The starting design is a nanobody of 117 residues, directed against subunit B of 1,2-phenylacetyl-CoA epoxidase from Chloroflexota.

Target sequence: MGDTQWPVYEVFLQEKRGDPHVHVGAVHAPDPEMALLLAKEQFARRGRCISLWVVPAEAIYASRAEEAEELFASALEKEYREPRGFRVTERVRRWMERHGQSLPEAE

Starting binder: EVQLVESGGGLVQPGGSLTLSCAASGFTFSNYYLAWYRQAPGKKRELVAYITPDGSTHYMKSVKGRFTISRDNAKNSVYLQMNSLRAEDTAVYYCAAFSQELYKYYWGQGTLVTVSS

A model of the two together, with the target as the first chain:
């Protein structure tokens, strides 16, 4: 009884054919059917809209800020070559090792 | 202190009618979306109908034309008029109220509707 928190759905809207869906906000709803109806009421009342997506926020798998340098560093950018001739940044190497991947053996 | 209380459930024959009521205490409906949900045994809860703060209504496909949702803000109440009832309408019916601006979401405890000979 009383106050119950409903799941969050992120809302994406397409204005016309050929356009991407663009994030326009979020709604709280107990199920995706209500989420879609609320999204229509809140984001599609005035402008053009030919499509809406509602995505459970819990379905979004996001990178963490502390991993950003390692995930987004160029694998091929180094200021000098390693003696074996294959260039891999230390950041990429550590990320691959943390995620169970081995670097190819260099010559 | 905050409650939604459903009433009007019961046993009814196929083809019959019932009116469900839901009254709020501890808060005022005026800026809330109001909805009726139902849950049949062994099934997930599903949306039946909702009504916006400005009075617009929406219905699930299987009840459109048979059910009517309405609100009376002066009585702090929402109603579901159910006509042409079928066995498949048998379920516990729940009232819900929610506001996206206030992040307040409430459920009632439910009222049983049984459609049977």
């Amino acid at each position: 009884m009383g106050d119950t928190q409903w799941p969050v759905y992120e809302v994406f809207l397409q204005e016309k054919r050929g356009d991407p869906h663009v994030h326009v906000g979020a709604v709280h709803a107990p199920d995706p059917e209500m989420a879609l109806l609320l999204a229509k009421e809140q984001f599609a009342r005035r402008g053009r809209c030919i499509s809406l997506w509602v995505v459970p926020a819990e379905a979004i798998y996001a990178s963490r800020a502390e991993e950003a340098e390692e995930l987004f560093a160029s694998a091929l950018e180094k200021e000098y070559r390693e003696p074996r001739g294959f260039r891999v940044t230390e950041r990429v190497r550590r990320w691959m090792e943390r995620h169970g991947q081995s670097l190819p053996e260099a010559e | 202190e905050v409650q939604l209380v459903e009433s009007g459930g019961g046993l009814v024959q196929p083809g019959g009618s019932l009116t469900l009521s839901c009254a709020a205490s501890g808060f005022t409906f005026s800026n809330y979306y109001l909805a009726w949900y139902r849950q049949a045994p062994g099934k997930k809860r599903e949306l039946v109908a909702y009504i916006t703060p400005d009075g617009s209504t929406h219905y699930m496909k299987s009840v459109k034309g048979r059910f009517t949702i309405s609100r009376d803000n002066a009585k702090n109440s929402v109603y579901l008029q159910m006509n042409s009832l079928r066995a498949e309408d048998t379920a516990v019916y729940y009232c819900a109220a929610f506001s996206q601006e206030l992040y307040k979401y409430y459920w009632g405890q439910g009222t049983l509707v049984t459609v049977s000979s």

Every structure and binding outcome here is a computer prediction, not a measurement. Residues are numbered sequentially along each chain, without an antibody scheme.

The binder meets the target with both its binding loops, or CDRs, and its framework. From CDR3, Ala96, Phe98 and Tyr105 gather around target Trp6, while Gln100, Tyr103 and Tyr105 meet target His28. From CDR1 and CDR2, Tyr33, Tyr50 and Thr52 lie along a target helix bearing Met34, Leu37, Leu38 and Glu41. Framework residues Tyr37, Leu47 and Trp107 together cover target Trp6, Pro30 and Met34. Each round makes one swap in the running best, initially this design.

## Round 1: Gln100 to Gly

Binder Gln100 touches target Val27, His28 and Gln42, and hydrogen bonds to the His28 backbone. With Gly in its place, the binder is predicted to hold the target less firmly. The variant yields no reliable pose, so its contacts are unknown. Losing the side chain and loosening the loop are both plausible costs. Gln100 stays.

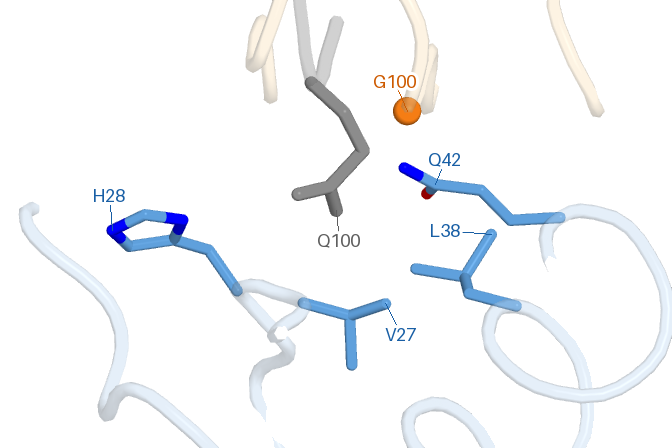
Gln100 to Gly, with the old side chain in gray, the new residue in orange, and target Val27, His28, Leu38 and Gln42 in blue. Only one of the repeated predictions is pictured each time, with dashes for its possible hydrogen bonds; the text follows the consensus of the predictions, so the two can differ.

## Round 2: Gln100 to Met

The same glutamine beside target His28 now becomes Met. This variant is expected to bind worse, and is dropped. Again its placement is too uncertain to read. Met is about as long as Gln but lacks the amide, which suggests that filling the space is not enough.

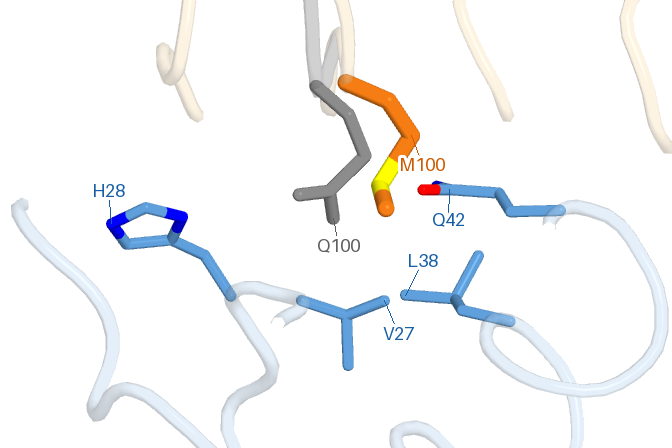
Gln100 to Met, overlaid on the earlier design's pose, with target Val27, His28, Leu38 and Gln42.

## Round 3: Tyr33 to Phe

Binder Tyr33 rests against target Leu38 and Glu41, and the swap to Phe removes only its hydroxyl. The predicted effect on binding is neutral, so Tyr33 remains. Phe keeps the Leu38 contact but loses Glu41, and binder Tyr105 loses its hydrogen bond to target His28. The hydroxyl appears to contribute little overall.

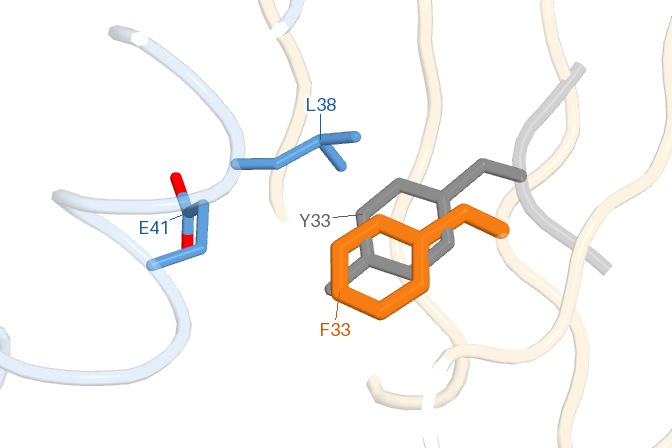
Tyr33 to Phe, beside target Leu38 and Glu41.

## Round 4: Tyr50 to Leu

In CDR2, Tyr50 lies on Met34 and Leu37 of the target helix. The Leu variant is predicted to perform better than the running best, and takes its place. Leu touches the same two residues, although binder Gln100 slips away from target Gln42. A compact aliphatic side chain probably fits this nonpolar patch more comfortably than a broad ring with a polar tip.

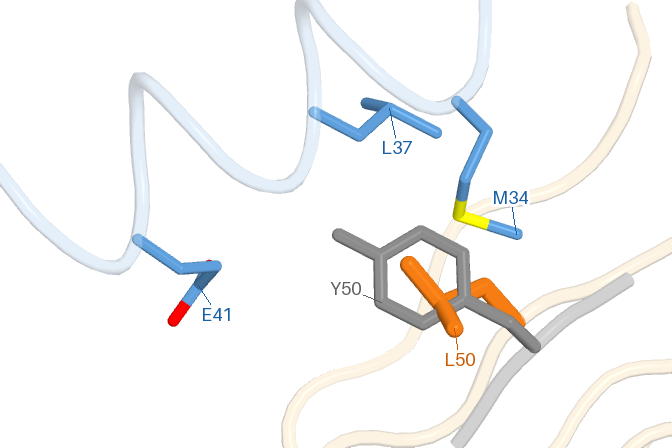
Tyr50 to Leu, with target Met34, Leu37 and Glu41.

## Round 5: Phe98 to Thr

In CDR3, Phe98 reaches target Trp6, Met34 and Leu38. With Thr here, the modelled binder holds the target more firmly, and the swap is carried forward. Thr touches only Trp6, but binder Ala96 now packs against that ring too, and binder Gln100 recovers target Gln42. The smaller residue may let its neighbors settle, making up for the contacts it gives away.

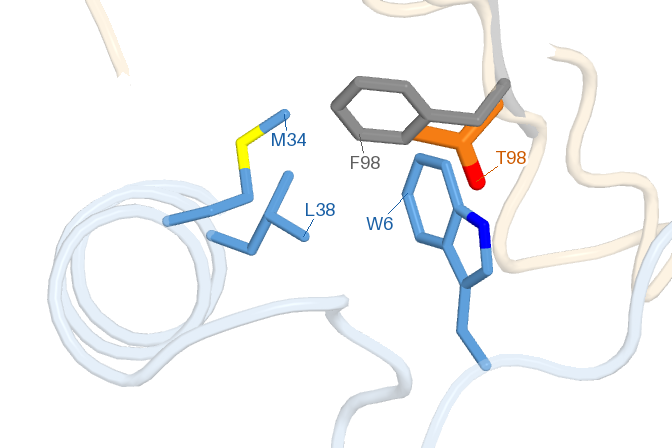
Phe98 to Thr, near target Trp6, Met34 and Leu38.

## Round 6: His58 to Phe

In the running best, His58 of CDR2 touches target Leu37 and hydrogen bonds to target Glu41. The Phe variant is expected to bind about the same, and is not kept. It retains Leu37 but cannot make the hydrogen bond, and binder Tyr105 loses its packing and backbone bond with target Thr4. A more hydrophobic ring against Leu37 may offset those losses.

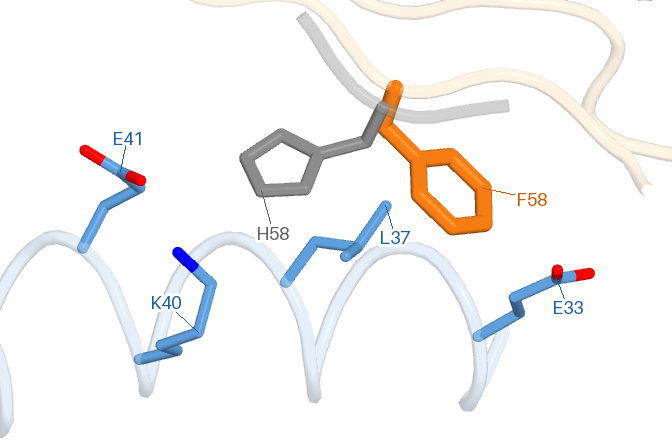
His58 to Phe, with target Glu33, Leu37, Lys40 and Glu41.

## Round 7: Gln100 to Pro

Binder Gln100 now contacts target His28, Leu38 and Gln42, still bonding to the His28 backbone. The swap to Pro is computed to be strongly unfavorable, so Gln stays. Pro only grazes Leu38 and Gln42, and the bond to His28 is gone. Binder Tyr105 also loses its hydrogen bonds to target Thr4 and His28. Proline restricts the backbone, and likely disturbs the loop well beyond its own position.

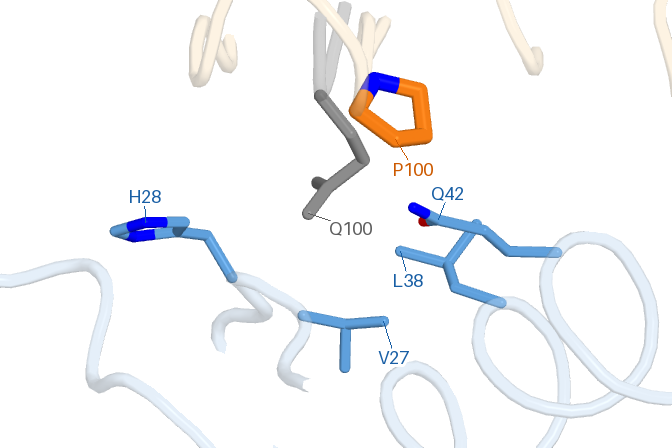
Gln100 to Pro, among target Val27, His28, Leu38 and Gln42.

## Round 8: Thr52 to Ile

Thr52 of CDR2 leans on target Glu41. In the prediction, the Ile variant performs on par with the running best, which keeps Thr. Ile makes the same contact, so neither the lost hydroxyl nor the added bulk seems to matter much.

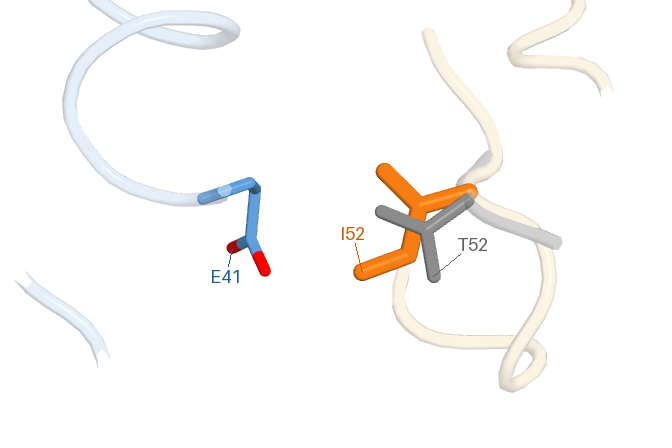
Thr52 to Ile, next to target Glu41.

## Round 9: Leu50 to Gln

Binder Leu50 covers target Met34 and Leu37. With Gln there, the binder is predicted to hold the target less firmly, and Leu is retained. Gln reaches both residues, but binder Tyr105 loses its backbone bond to target Thr4, and binder Tyr106 leaves target Asp3. A likely cost is burying a polar amide against side chains that offer little in exchange for the water it sheds.

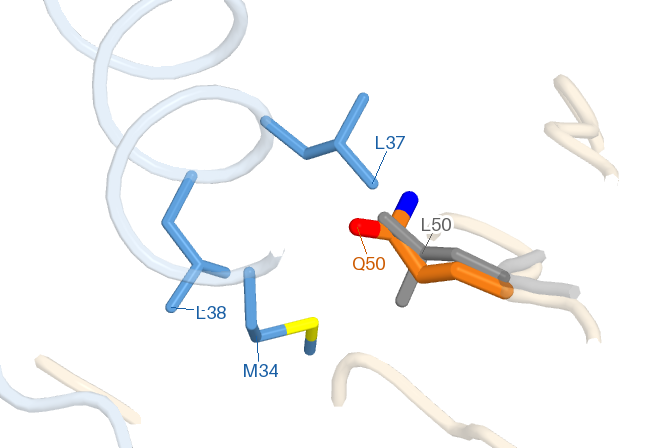
Leu50 to Gln, with target Met34, Leu37 and Leu38.

## Round 10: Thr52 to Ser

This swap removes a methyl group from binder Thr52, which sits against target Glu41. The Ser variant is computed to bind about as well, and Thr stays. Ser scarcely reaches Glu41, and binder Asp54 now lies near that similarly charged residue. Neither change appears costly.

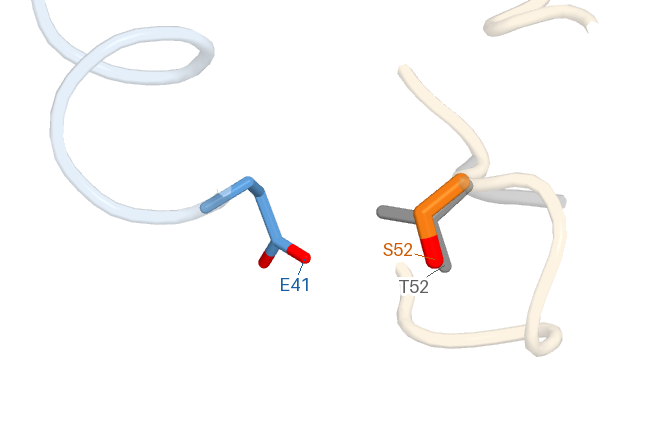
Thr52 to Ser, beside target Glu41.

## Round 11: Thr98 to Met

Binder Thr98 contacts only target Trp6. The swap to Met is predicted to be unfavorable, and is set aside. Met reaches target Trp6, Met34 and Leu38, just as Phe did, while binder Ala96 loses Trp6 and binder Tyr105 no longer packs against target Thr4. Bulk at position 98 seems to gain contacts at the expense of the surrounding loop.

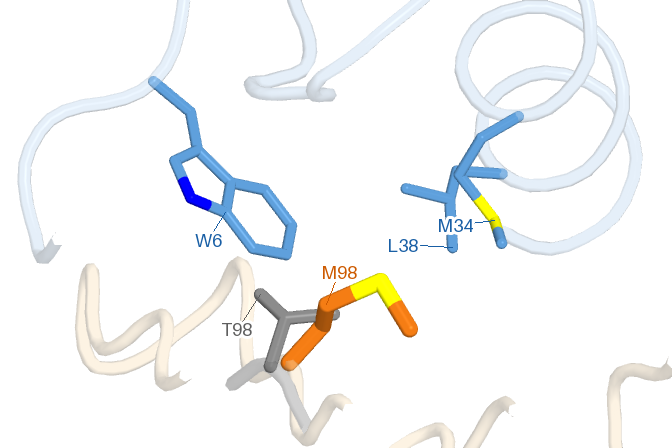
Thr98 to Met, with target Trp6, Met34 and Leu38.

## Round 12: Ala97 to Phe

Ala97 of CDR3 makes only a glancing contact with target Trp6. The Phe variant is predicted to perform far worse than the running best, so Ala remains. Phe is just as marginal to the interface, and the contacts do not explain the drop. One possibility is that the ring crowds the binder's own structure at the base of the loop.

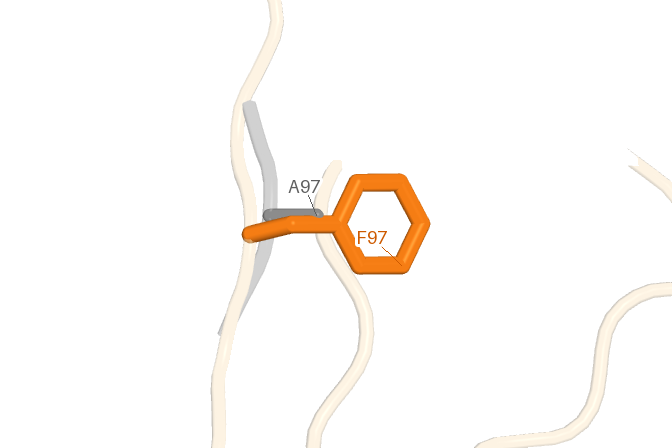
Ala97 to Phe, with no target residue near enough to be drawn.

## Round 13: Tyr105 to His

Binder Tyr105 touches target Thr4, Gln5, Trp6 and His28. It hydrogen bonds to His28 and pairs its backbone with that of Thr4. With His here, the binder is expected to hold the target more firmly, and this becomes the running best. His preserves both hydrogen bonds and the packing on Trp6 and His28, giving up the packing on Thr4 and Gln5. No new contact explains the gain, though the smaller ring may fit more easily.

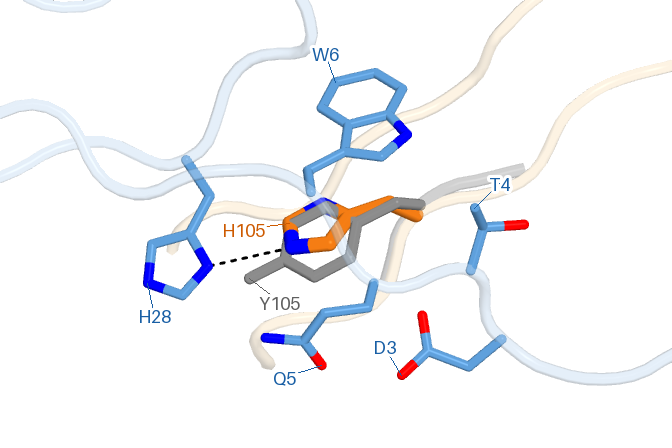
Tyr105 to His, with target Asp3, Thr4, Gln5, Trp6 and His28.

## Round 14: Thr52 to Ser

Binder Thr52, still against target Glu41, becomes Ser in the design that now carries His105. The variant is predicted to bind about the same, and is not adopted. Once more Ser only brushes Glu41, which suggests that this contact carries little weight.

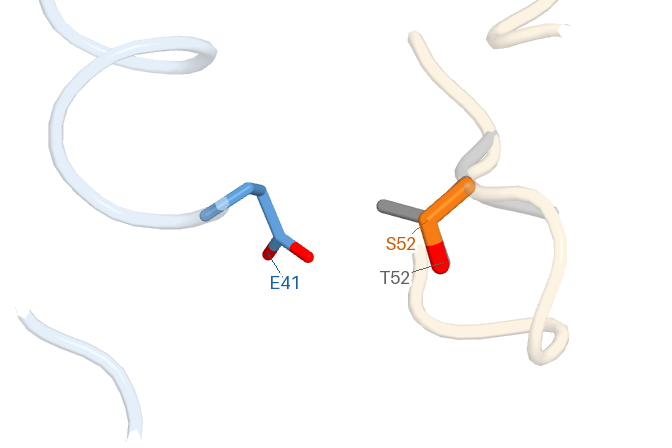
Thr52 to Ser, shown with target Glu41.

## Round 15: Thr98 to Leu

Binder Thr98, resting on target Trp6, becomes Leu. The computed effect is strongly unfavorable, and Thr stays. Leu keeps Trp6 and adds target Leu38, but binder His105 loses its hydrogen bond to target His28. Phe, Met and Leu are all larger and less polar than Thr, and all fare worse in the predictions. Crowding of the loop is a plausible common cause.

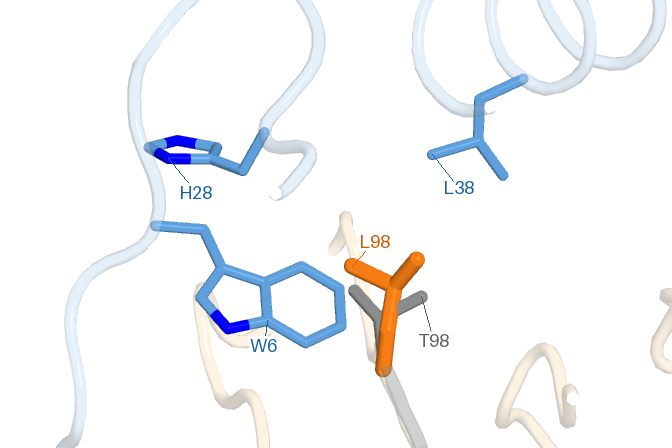
Thr98 to Leu, near target Trp6, His28 and Leu38.

## Round 16: Tyr106 to His

Tyr106 of CDR3 lies against Gly2 and Asp3 at the target's N-terminus. The modelled His variant performs on par with the running best, so Tyr is kept. His loses both contacts and only skims target Trp6. Chain ends are often mobile, which may be why packing there seems to be worth little.

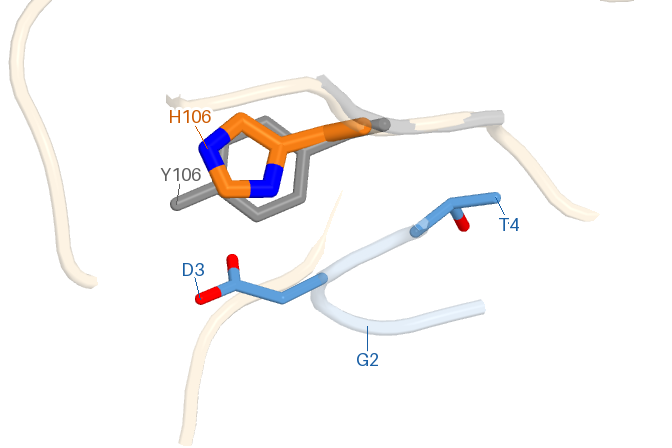
Tyr106 to His, with target Gly2, Asp3 and Thr4.

## Round 17: Asp54 to Glu

Asp54 of CDR2 forms a salt bridge with target Arg45. With Glu instead, the binder is predicted to hold the target just as firmly, and Asp remains. Glu forms the same bridge, presumably because the flexible arginine accommodates the extra length.

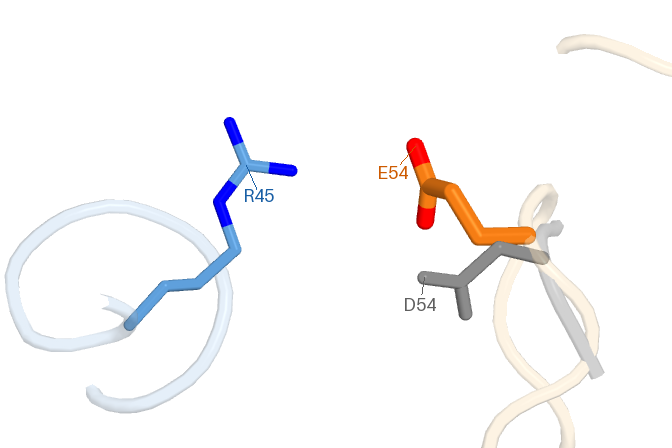
Asp54 to Glu, beside target Arg45.

## Round 18: His58 to Phe

Binder His58 now touches target Leu37 without its earlier hydrogen bond to target Glu41. The Phe variant is again expected to bind about the same, so His stays. Phe lies against both Leu37 and Glu41, but the added contact brings no evident benefit. The site appears to accept either ring.

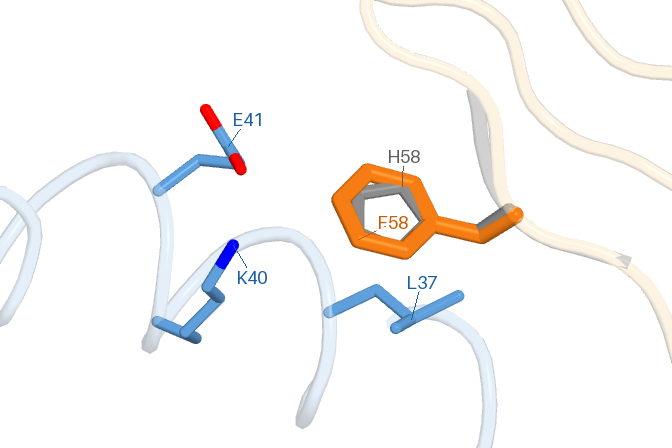
His58 to Phe, with target Leu37, Lys40 and Glu41.

## The resulting design

The best design overall carries three swaps: Tyr50 to Leu, Phe98 to Thr and Tyr105 to His. It is predicted to bind far better than the starting design, with moderate confidence in the modelled interface.

Final binder: EVQLVESGGGLVQPGGSLTLSCAASGFTFSNYYLAWYRQAPGKKRELVALITPDGSTHYMKSVKGRFTISRDNAKNSVYLQMNSLRAEDTAVYYCAATSQELYKHYWGQGTLVTVSS

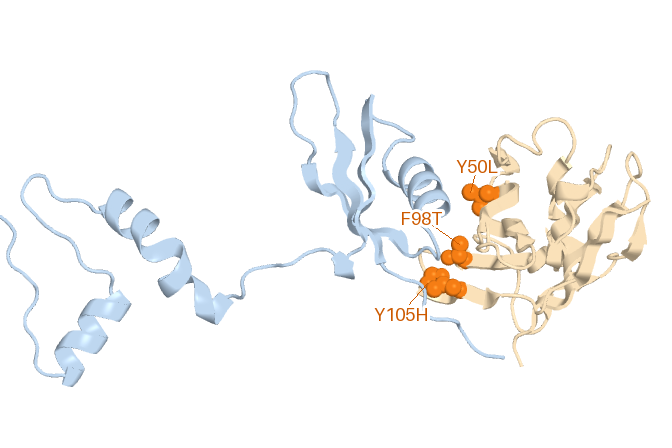
The whole final complex, with the target in pale blue, the binder in pale orange, and the side chains of binder Leu50, Thr98 and His105 as orange spheres.

The predictions favor a binder whose CDR3 fits closely around target Trp6 and His28. That means Gln at position 100, bonding to the His28 backbone, and a small residue such as Thr at 98 against Trp6. At 105 they prefer the compact His ring, which touches both target residues while its backbone pairs with target Thr4. On the target helix, Met34 and Leu37 are best matched by an aliphatic side chain, Leu, at binder position 50. Framework Tyr37, Leu47 and Trp107 complete this surface, though no swap tests them.

Binder positions 33, 52, 54, 58 and 106 tolerate the swaps tried, with no predicted gain. The changes to avoid are large nonpolar residues at 98, a bulky ring at 97, a polar amide at 50, and Gly, Met or Pro at 100. Each retained swap replaces a large aromatic residue with a smaller one, so the predictions for this target favor side chains that fit their sites over those that simply touch more of the surface.